The target was a DUF4183 domain-containing protein from Priestia.

Target sequence, possibly a single domain of the protein: MATTSLLYVTSSDGEKLEYTDSDASPNSETNEILSPSEVSYINLFINGMIQPQSNYTVEKGKLVLNEPLEETTPIVLQFIIIN

Starting antibody Fv, numbered sequentially along each chain: VH: QVQLQESGAELVRPGASVKLSCKASGYSFTYYLMNWVKQRPGQGLEWIGNILPYSGKTNYNQKFKDKATLTVDKSSNTAYIQLSSPTSEDSAVYYCTRLDDEDGYWGQGTTLTVSA VL: DIQLTQSPALMSASPGEKVTMTCSASSSVNNMYWYQQKPRSSPKPWIYLTSNLASGVPARFSGSGSGTSYSLTISSMEAEDAATYYCQQRPPSSRTFGGGTKLELK

Folding the sequences together gives this model.
């Protein structure tokens, strides 16, 4: 059983809830935000802390948070694919 | 192209409530804070507050908490500021802005004159 | 609430002179933002995250600082740099502008 993990990495600007493929940092493993239907599951880490799924929404190409974050707060979206 | 189009200049009498508008286009209005800034003639910039269209949640500068009410209409991508009981101190240019590090998205400003 | 104090309120510089203006915060902040405003115009982003130049800002501008003390520097004044400059800080639930520094061409 193989597990693949892909990371989308960005940081907040203190003003927005919406993060798209163009917001990916150069250090991301993927610049594409995958749909929940394309992966086994998704984790969101804000400042290194895993988030309950009620705090955000993911669809293809878009991450939406429920509240703006303090500027420069690290955001990591992890896509896990289990074969 | 992000654009913020503010309503036209207003002349009001003291005490007559006034509502200014800011129509946004070229981006997903719902997911970005909209800020309002006051500038009196020859004076500096004062942040009034902001509103998140997604939830309607507001943050106010304490100085303006009893003066300004921020609202949005998501269906028309429009933000509003309502000023209660205007006095001559409220005569100013009012800007709406989506703060951005690189490009700056500011309305053209609405001049409010409160005639004594 | 954090207060921002800009110094000087008014200054002049001749072409070619080095210009430095300051922004002091009443308590420590993580970063400072700067705006340029010319008469009858909306403010323009100038410096973000303390030291990064906004789009189209000439390389003669720089920003620096930490904690409670921040500065904007022009290495060699040009006529087009005459404007009012505002600092801003952006805590999670508020935004605050300084009182501004008006820079005039001497």
């Amino acid at each position: 059983m193989a597990t693949t993990s892909l990371l989308y990495v960005t940081s907040s600007d203190g003003e927005k809830l919406e993060y798209t493929d163009s917001d990916a940092s150069p250090n991301s493993e993927t610049n594409e935000i995958l749909s929940p239907s394309e992966v086994s599951y998704i984790n969101l880490f804000i400042n290194g802390m895993i988030q309950p799924q009620s705090n955000y929404t993911v669809e293809k190409g878009k991450l939406v948070l429920n509240e703006p974050l303090e500027e420069t707060t690290p955001i990591v979206l992890q896509f896990i694919i289990i074969n | 192209q992000v654009q913020l189009q503010e309503s036209g200049a207003e002349l009001v009498r003291p005490g007559a409530s006034v509502k200014l508008s800011c129509k946004a286009s070229g981006y997903s209005f719902t997911y970005y804070l909209m800020n309002w800034v006051k500038q009196r003639p020859g004076q500096g910039l004062e942040w009034i507050g902001n509103i998140l269209p997604y939830s309607g949640k507001t943050n106010y500068n304490q100085k303006f908490k009893d003066k300004a009410t921020l609202t949005v209409d998501k269906s028309s991508n429009t933000a509003y500021i309502q000023l209660s009981s205007p006095t001559s101190e409220d005569s100013a240019v009012y800007y709406c802005t989506r703060l951005d590090d690189e490009d700056g998205y500011w309305g053209q400003g609405t001049t409010l004159t409160v005639s004594a | 609430d954090i207060q921002l104090t800009q110094s000087p309120a008014l200054m002049s510089a001749s072409p070619g002179e080095k210009v430095t203006m300051t922004c002091s915060a009443s308590s420590s902040v993580n970063n400072m933002y700067w705006y340029q405003q010319k008469p009858r115009s909306s403010p323009k982003p100038w410096i973000y995250l303390t030291s990064n130049l906004a789009s189209g800002v000439p390389a003669r501008f720089s920003g620096s600082g930490s904690g409670t003390s921040y500065s904007l520097t022009i290495s060699s004044m040009e006529a087009e740099d005459a404007a009012t400059y505002y600092c801003q800080q952006r805590p999670p639930s508020s935004r605050t502008f300084g009182g501004g520094t008006k820079l005039e061409l001497k």

All structures and effects on binding described here came from computation, not from experimental measurement.

## Mutant 1: heavy D100L

Heavy D100L, in CDR-H3, left predicted binding about the same. The aspartate had made no steady contact, whereas leucine rested against target E15. A hydrocarbon side chain probably gained little from this charged neighbour, and the starting design remained the current lead.

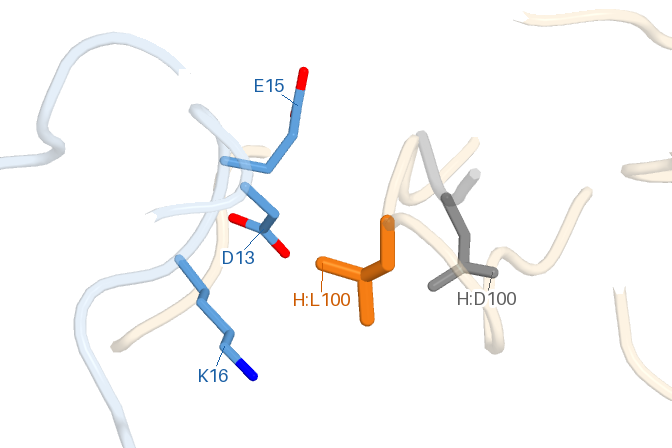
Heavy D100L near target D13, E15 and K16, with the old side chain gray, the new one orange and target residues blue. In every panel, a dashed line is a polar contact in that particular model; the text counts only contacts that most of the models share.

## Mutant 2: heavy D101S and light N30K

Heavy D101S in CDR-H3, combined with light N30K in CDR-L1, was predicted to boost binding. Heavy D101 had held a negative charge close to target E71, while the neutral serine lay against target D13. Light N30 had hydrogen-bonded to target E70; lysine formed a salt bridge there and hydrogen-bonded to target T72 and the backbone of E71.

Both substitutions suited an acidic surface, but their contributions could not be separated. The pair was carried forward.

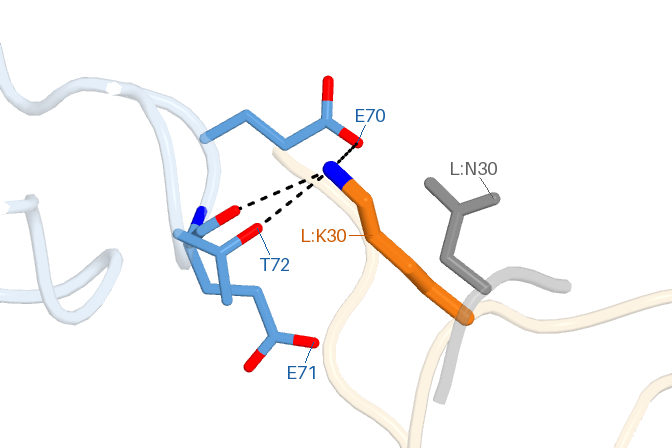
Light N30K with target E70, E71 and T72.

## Mutant 3: heavy L99T

With heavy L99T in CDR-H3, the antibody was predicted to bind worse than the current lead. Leucine had packed against target E15, which threonine only grazed, and light R95 lost its hydrogen bond to the backbone of target G14. The shorter side chain may have loosened the fit around this target loop. Leucine was kept.

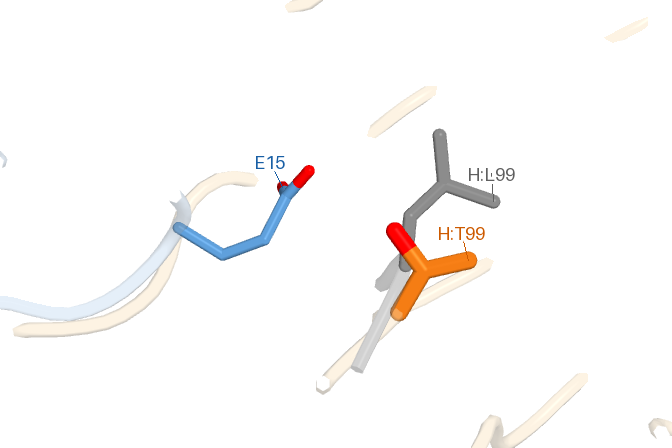
Heavy L99T beside target E15.

## Mutant 4: heavy L52S

The CDR-H2 substitution heavy L52S came out far behind in the prediction. Leucine had covered target L17 and P68, and the mutant could not be placed reliably on the target. Small, polar serine was presumably a poor partner for this hydrophobic patch, and it was not adopted.

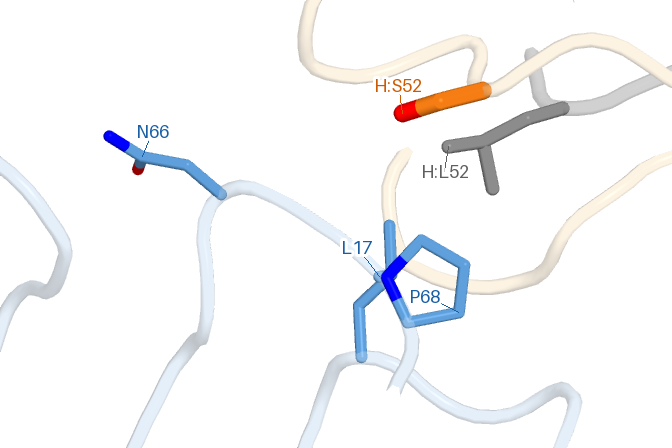
Heavy L52S with target L17, N66 and P68.

## Mutant 5: heavy L33Y

Heavy L33Y, in CDR-H1, was superior by the score and joined the current lead. Like leucine, tyrosine lay against target E15 and P68 and made a backbone-to-backbone hydrogen bond with E15. Elsewhere, heavy S101 gained a backbone hydrogen bond to target D13. Since the tyrosine had the same partners as before, its broad ring may simply have covered them more fully.

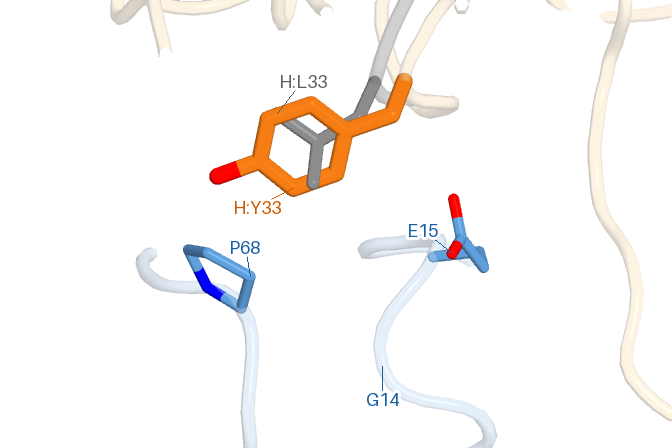
Heavy L33Y with target G14, E15 and P68.

## Mutant 6: heavy S28Y

Heavy S28Y, also in CDR-H1, was predicted to diminish binding sharply. Serine had hydrogen-bonded to E18 on a target strand, but tyrosine only brushed target E18 and K62. Heavy Y54 also lost contact with target N66. Although tyrosine retained a hydroxyl, its ring probably held that group too far out to replace the bond. Serine stayed.

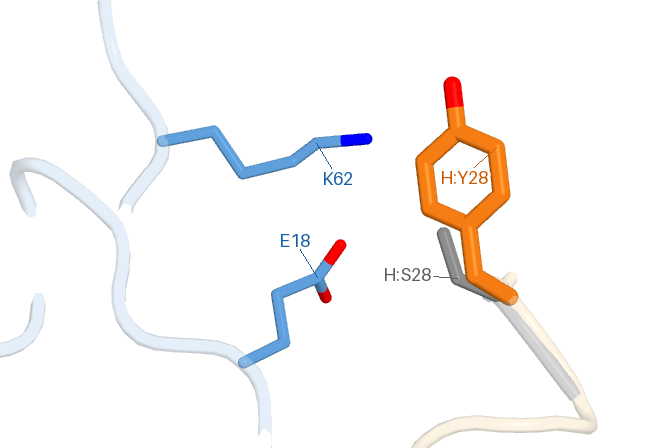
Heavy S28Y near target E18 and K62.

## Mutant 7: light P92H

Light P92H, in CDR-L3, came out about level with the current lead. Proline had only marginal contact with target E70 in that design, and histidine came no closer to engaging it. The position appeared peripheral, and the substitution was not retained.

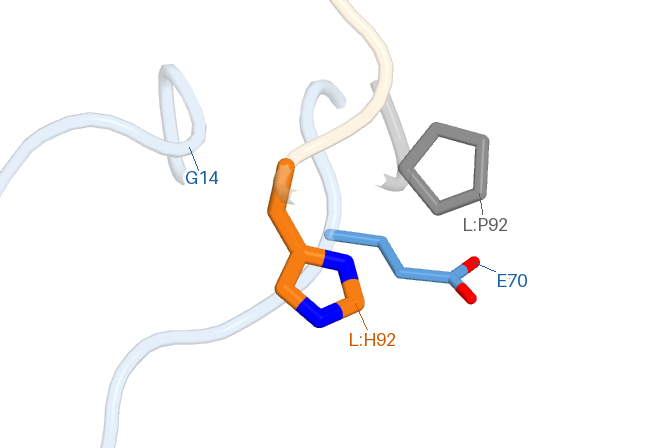
Light P92H near target G14 and E70.

## Mutant 8: heavy N35E

The mutant carrying heavy N35E in CDR-H1 was far inferior by the score and was set aside. Asparagine had hydrogen-bonded to target E15, whereas glutamate yielded no dependable model of the complex. Replacing a neutral hydrogen-bond donor with a longer, negative side chain probably caused repulsion from that target carboxylate.

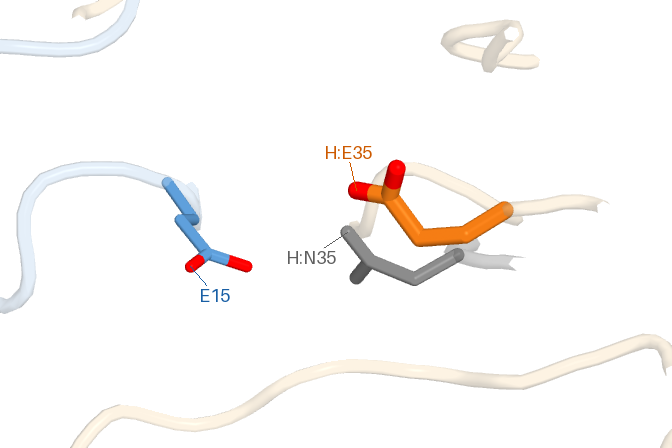
Heavy N35E beside target E15.

## Mutant 9: heavy Y54T and D100R

Together, heavy Y54T in CDR-H2 and heavy D100R in CDR-H3 made little difference to predicted binding. Tyrosine had contacted target L17 and N66, while threonine reached only L17. Heavy D100 sat near the like charge of target D13 in the current lead. Arginine instead formed salt bridges with target D13 and D23, but also lay against the positive target K16.

Gains and losses may have cancelled, or both substitutions may have mattered little. Neither was carried forward.

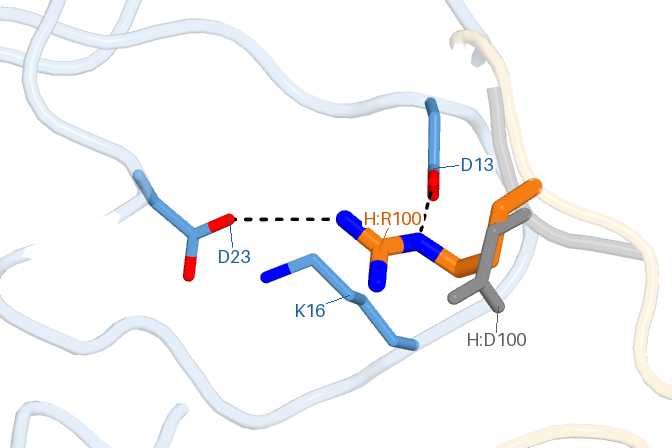
Heavy D100R with target D13, K16 and D23.

## Mutant 10: heavy S28V and Y32F

The CDR-H1 pair heavy S28V and Y32F was predicted to bind far worse and was discarded. Both original side chains had hydrogen-bonded to target E18. Valine scarcely reached it, and phenylalanine preserved the packing against target K16 and E18 without the bond. Loss of the hydroxyls around the carboxylate was the likely cause, although the cost of each remained unresolved.

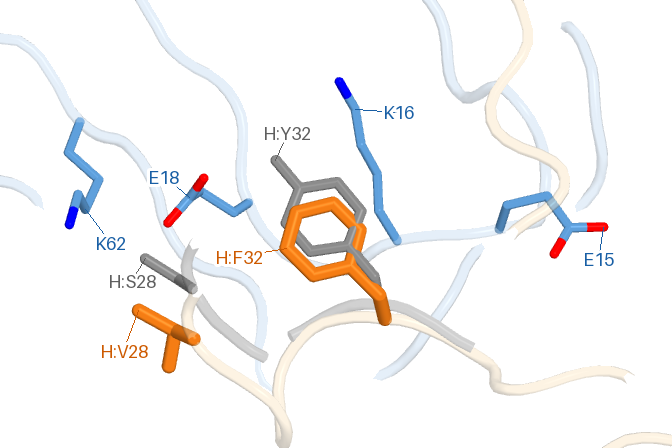
Heavy Y32F and S28V with target E15, K16, E18 and K62.

## Mutant 11: heavy Y33F

Heavy Y33F was about equal to the current lead by the score. Phenylalanine kept this CDR-H1 position's backbone bond to target E15 and its packing against E15 and P68, though heavy S101 lost its backbone bond to target D13. The earlier gain over leucine therefore seemed to come from the ring, rather than the hydroxyl or the heavy S101 bond. Tyrosine remained in place.

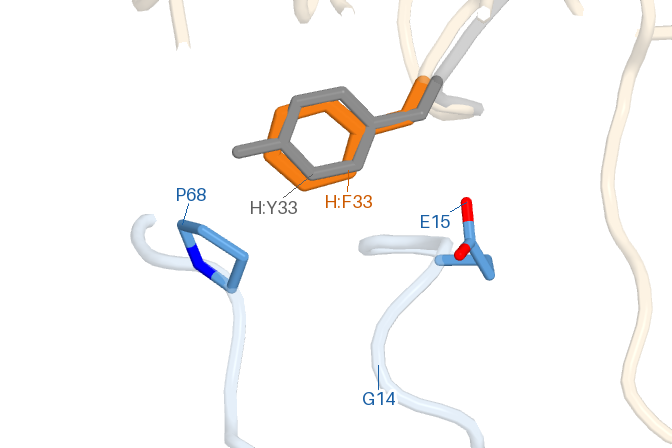
Heavy Y33F with target G14, E15 and P68.

## Mutant 12: heavy Y32L and light L49I

Combining heavy Y32L in CDR-H1 with light L49I in CDR-L2 was predicted to diminish binding greatly, and no trustworthy bound arrangement emerged. Heavy Y32 had lain against target K16 and E18 and hydrogen-bonded to E18, whereas light L49 had only skimmed target E71 and T72. Losing the tyrosine was thus the likelier cause, but it was not tested alone. Both substitutions were dropped.

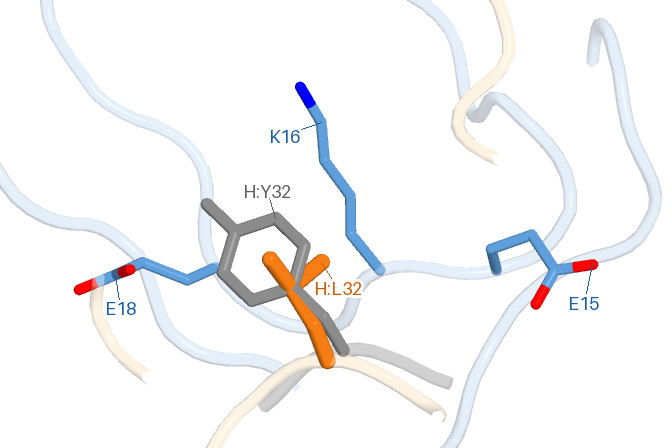
Heavy Y32L with target E15, K16 and E18.

## Mutant 13: heavy D100T

Predicted binding was essentially unchanged by heavy D100T. Threonine removed the CDR-H3 charge near target D13 and made glancing contact with D13 and E15. Light K30 also regained its salt bridge to target E70, which had lapsed in the current lead. These seemingly favorable changes did not explain the neutral result, and aspartate was kept.

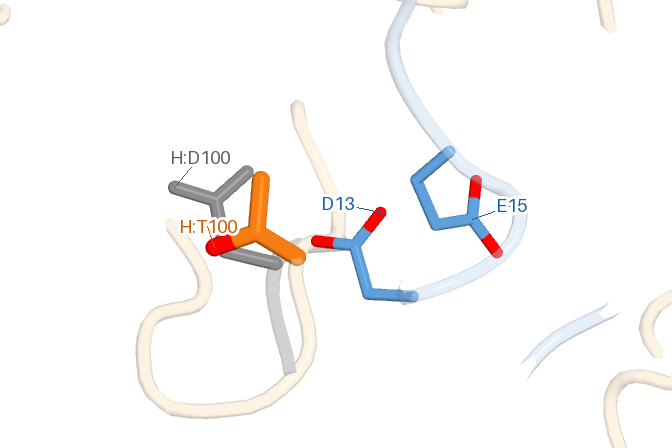
Heavy D100T near target D13 and E15.

## Mutant 14: heavy Y31D

Heavy Y31D, in CDR-H1, fell far behind in the prediction and was not adopted. Tyrosine had spread across target L17, E18 and V64 while its backbone hydrogen-bonded to that of L17. The mutant's position on the target was uncertain, but aspartate probably sacrificed this packing and brought a repelling charge toward target E18.

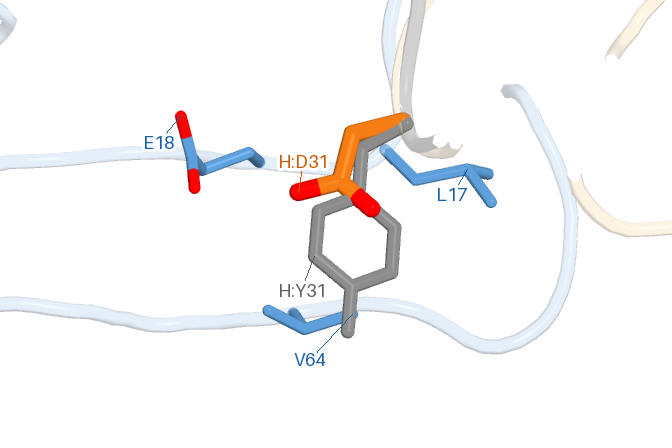
Heavy Y31D, superimposed on the earlier design's pose, with target L17, E18 and V64.

## Mutant 15: heavy S28Y and L99Y

Heavy S28Y in CDR-H1 with heavy L99Y in CDR-H3 was predicted to bind much worse, leaving the current lead unchanged. Heavy Y28 again traded the hydrogen bond to target E18 for faint contact with E18 and K62. Heavy Y99 rested against target E15 as leucine had. The hydrogen bonds from heavy N35 to target E15 and from heavy S101 to target D13 disappeared. Because heavy S28Y alone had caused a large decline, L99Y evidently failed to rescue it, but its own effect was unknown.

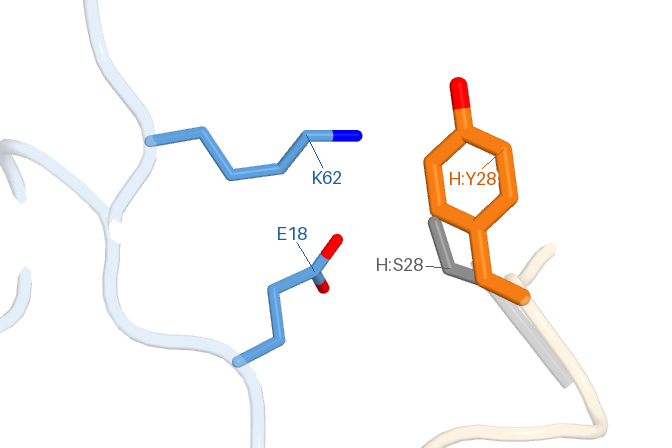
Heavy S28Y with target E18 and K62.

## Mutant 16: light P91S

Light P91S, in CDR-L3, came out ahead in the prediction and became the current lead. Proline had pressed against target E71, whereas serine made no lasting contact. Light N31 gained a hydrogen bond to target E71, while heavy N35 and S101 lost theirs to target E15 and D13, respectively. Removing the rigid proline may have let the light-chain loops settle differently, but the contacts alone did not clearly explain the gain.

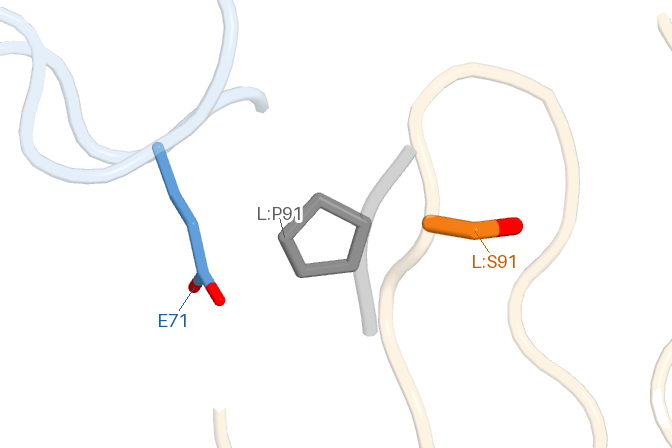
Light P91S near target E71.

## The resulting design

Mutant 16 was the best design overall and was predicted to bind far better than the starting antibody, with a confidently modelled interface. It carried heavy L33Y and D101S and light N30K and P91S.

Final sequence: VH: QVQLQESGAELVRPGASVKLSCKASGYSFTYYYMNWVKQRPGQGLEWIGNILPYSGKTNYNQKFKDKATLTVDKSSNTAYIQLSSPTSEDSAVYYCTRLDSEDGYWGQGTTLTVSA VL: DIQLTQSPALMSASPGEKVTMTCSASSSVKNMYWYQQKPRSSPKPWIYLTSNLASGVPARFSGSGSGTSYSLTISSMEAEDAATYYCQQRSPSSRTFGGGTKLELK

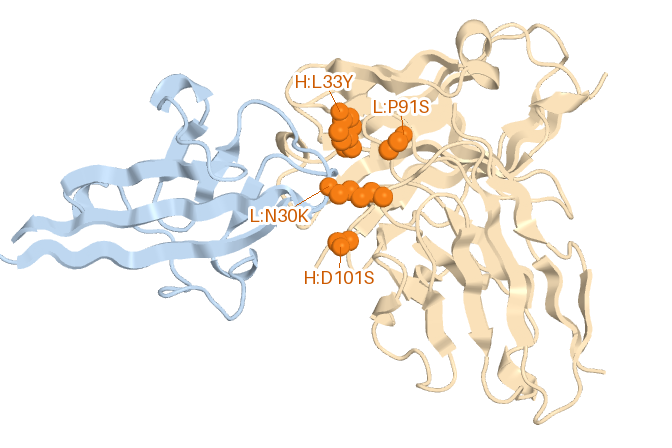
The final complex, with the target pale blue, the antibody pale orange and side chains that differ from the start as orange spheres.

The predictions favored an interface built on CDR-H1, with the backbones of heavy residues 31 and 33 bonded to target L17 and E15. They preferred tyrosine at heavy 31, an aromatic ring at heavy 33, and the hydroxyls of heavy S28 and Y32 directed at target E18. Leucine suited heavy 52, over target L17 and P68, and heavy 99, against target E15, which also formed a salt bridge with light R95.

Near target E70 and E71, the predictions favored neutral or positive partners: serine at heavy 101 together with lysine at light 30, and hydrogen bonds from light N31 and Y33. Serine was preferred to proline at light 91, perhaps indirectly, while heavy 100 and light 92 tolerated the substitutions tried without benefit. The changes to avoid were acidic residues at heavy 31 or 35, small polar replacements for heavy L52 or L99, and substitutions that removed the hydrogen bonds to target E18.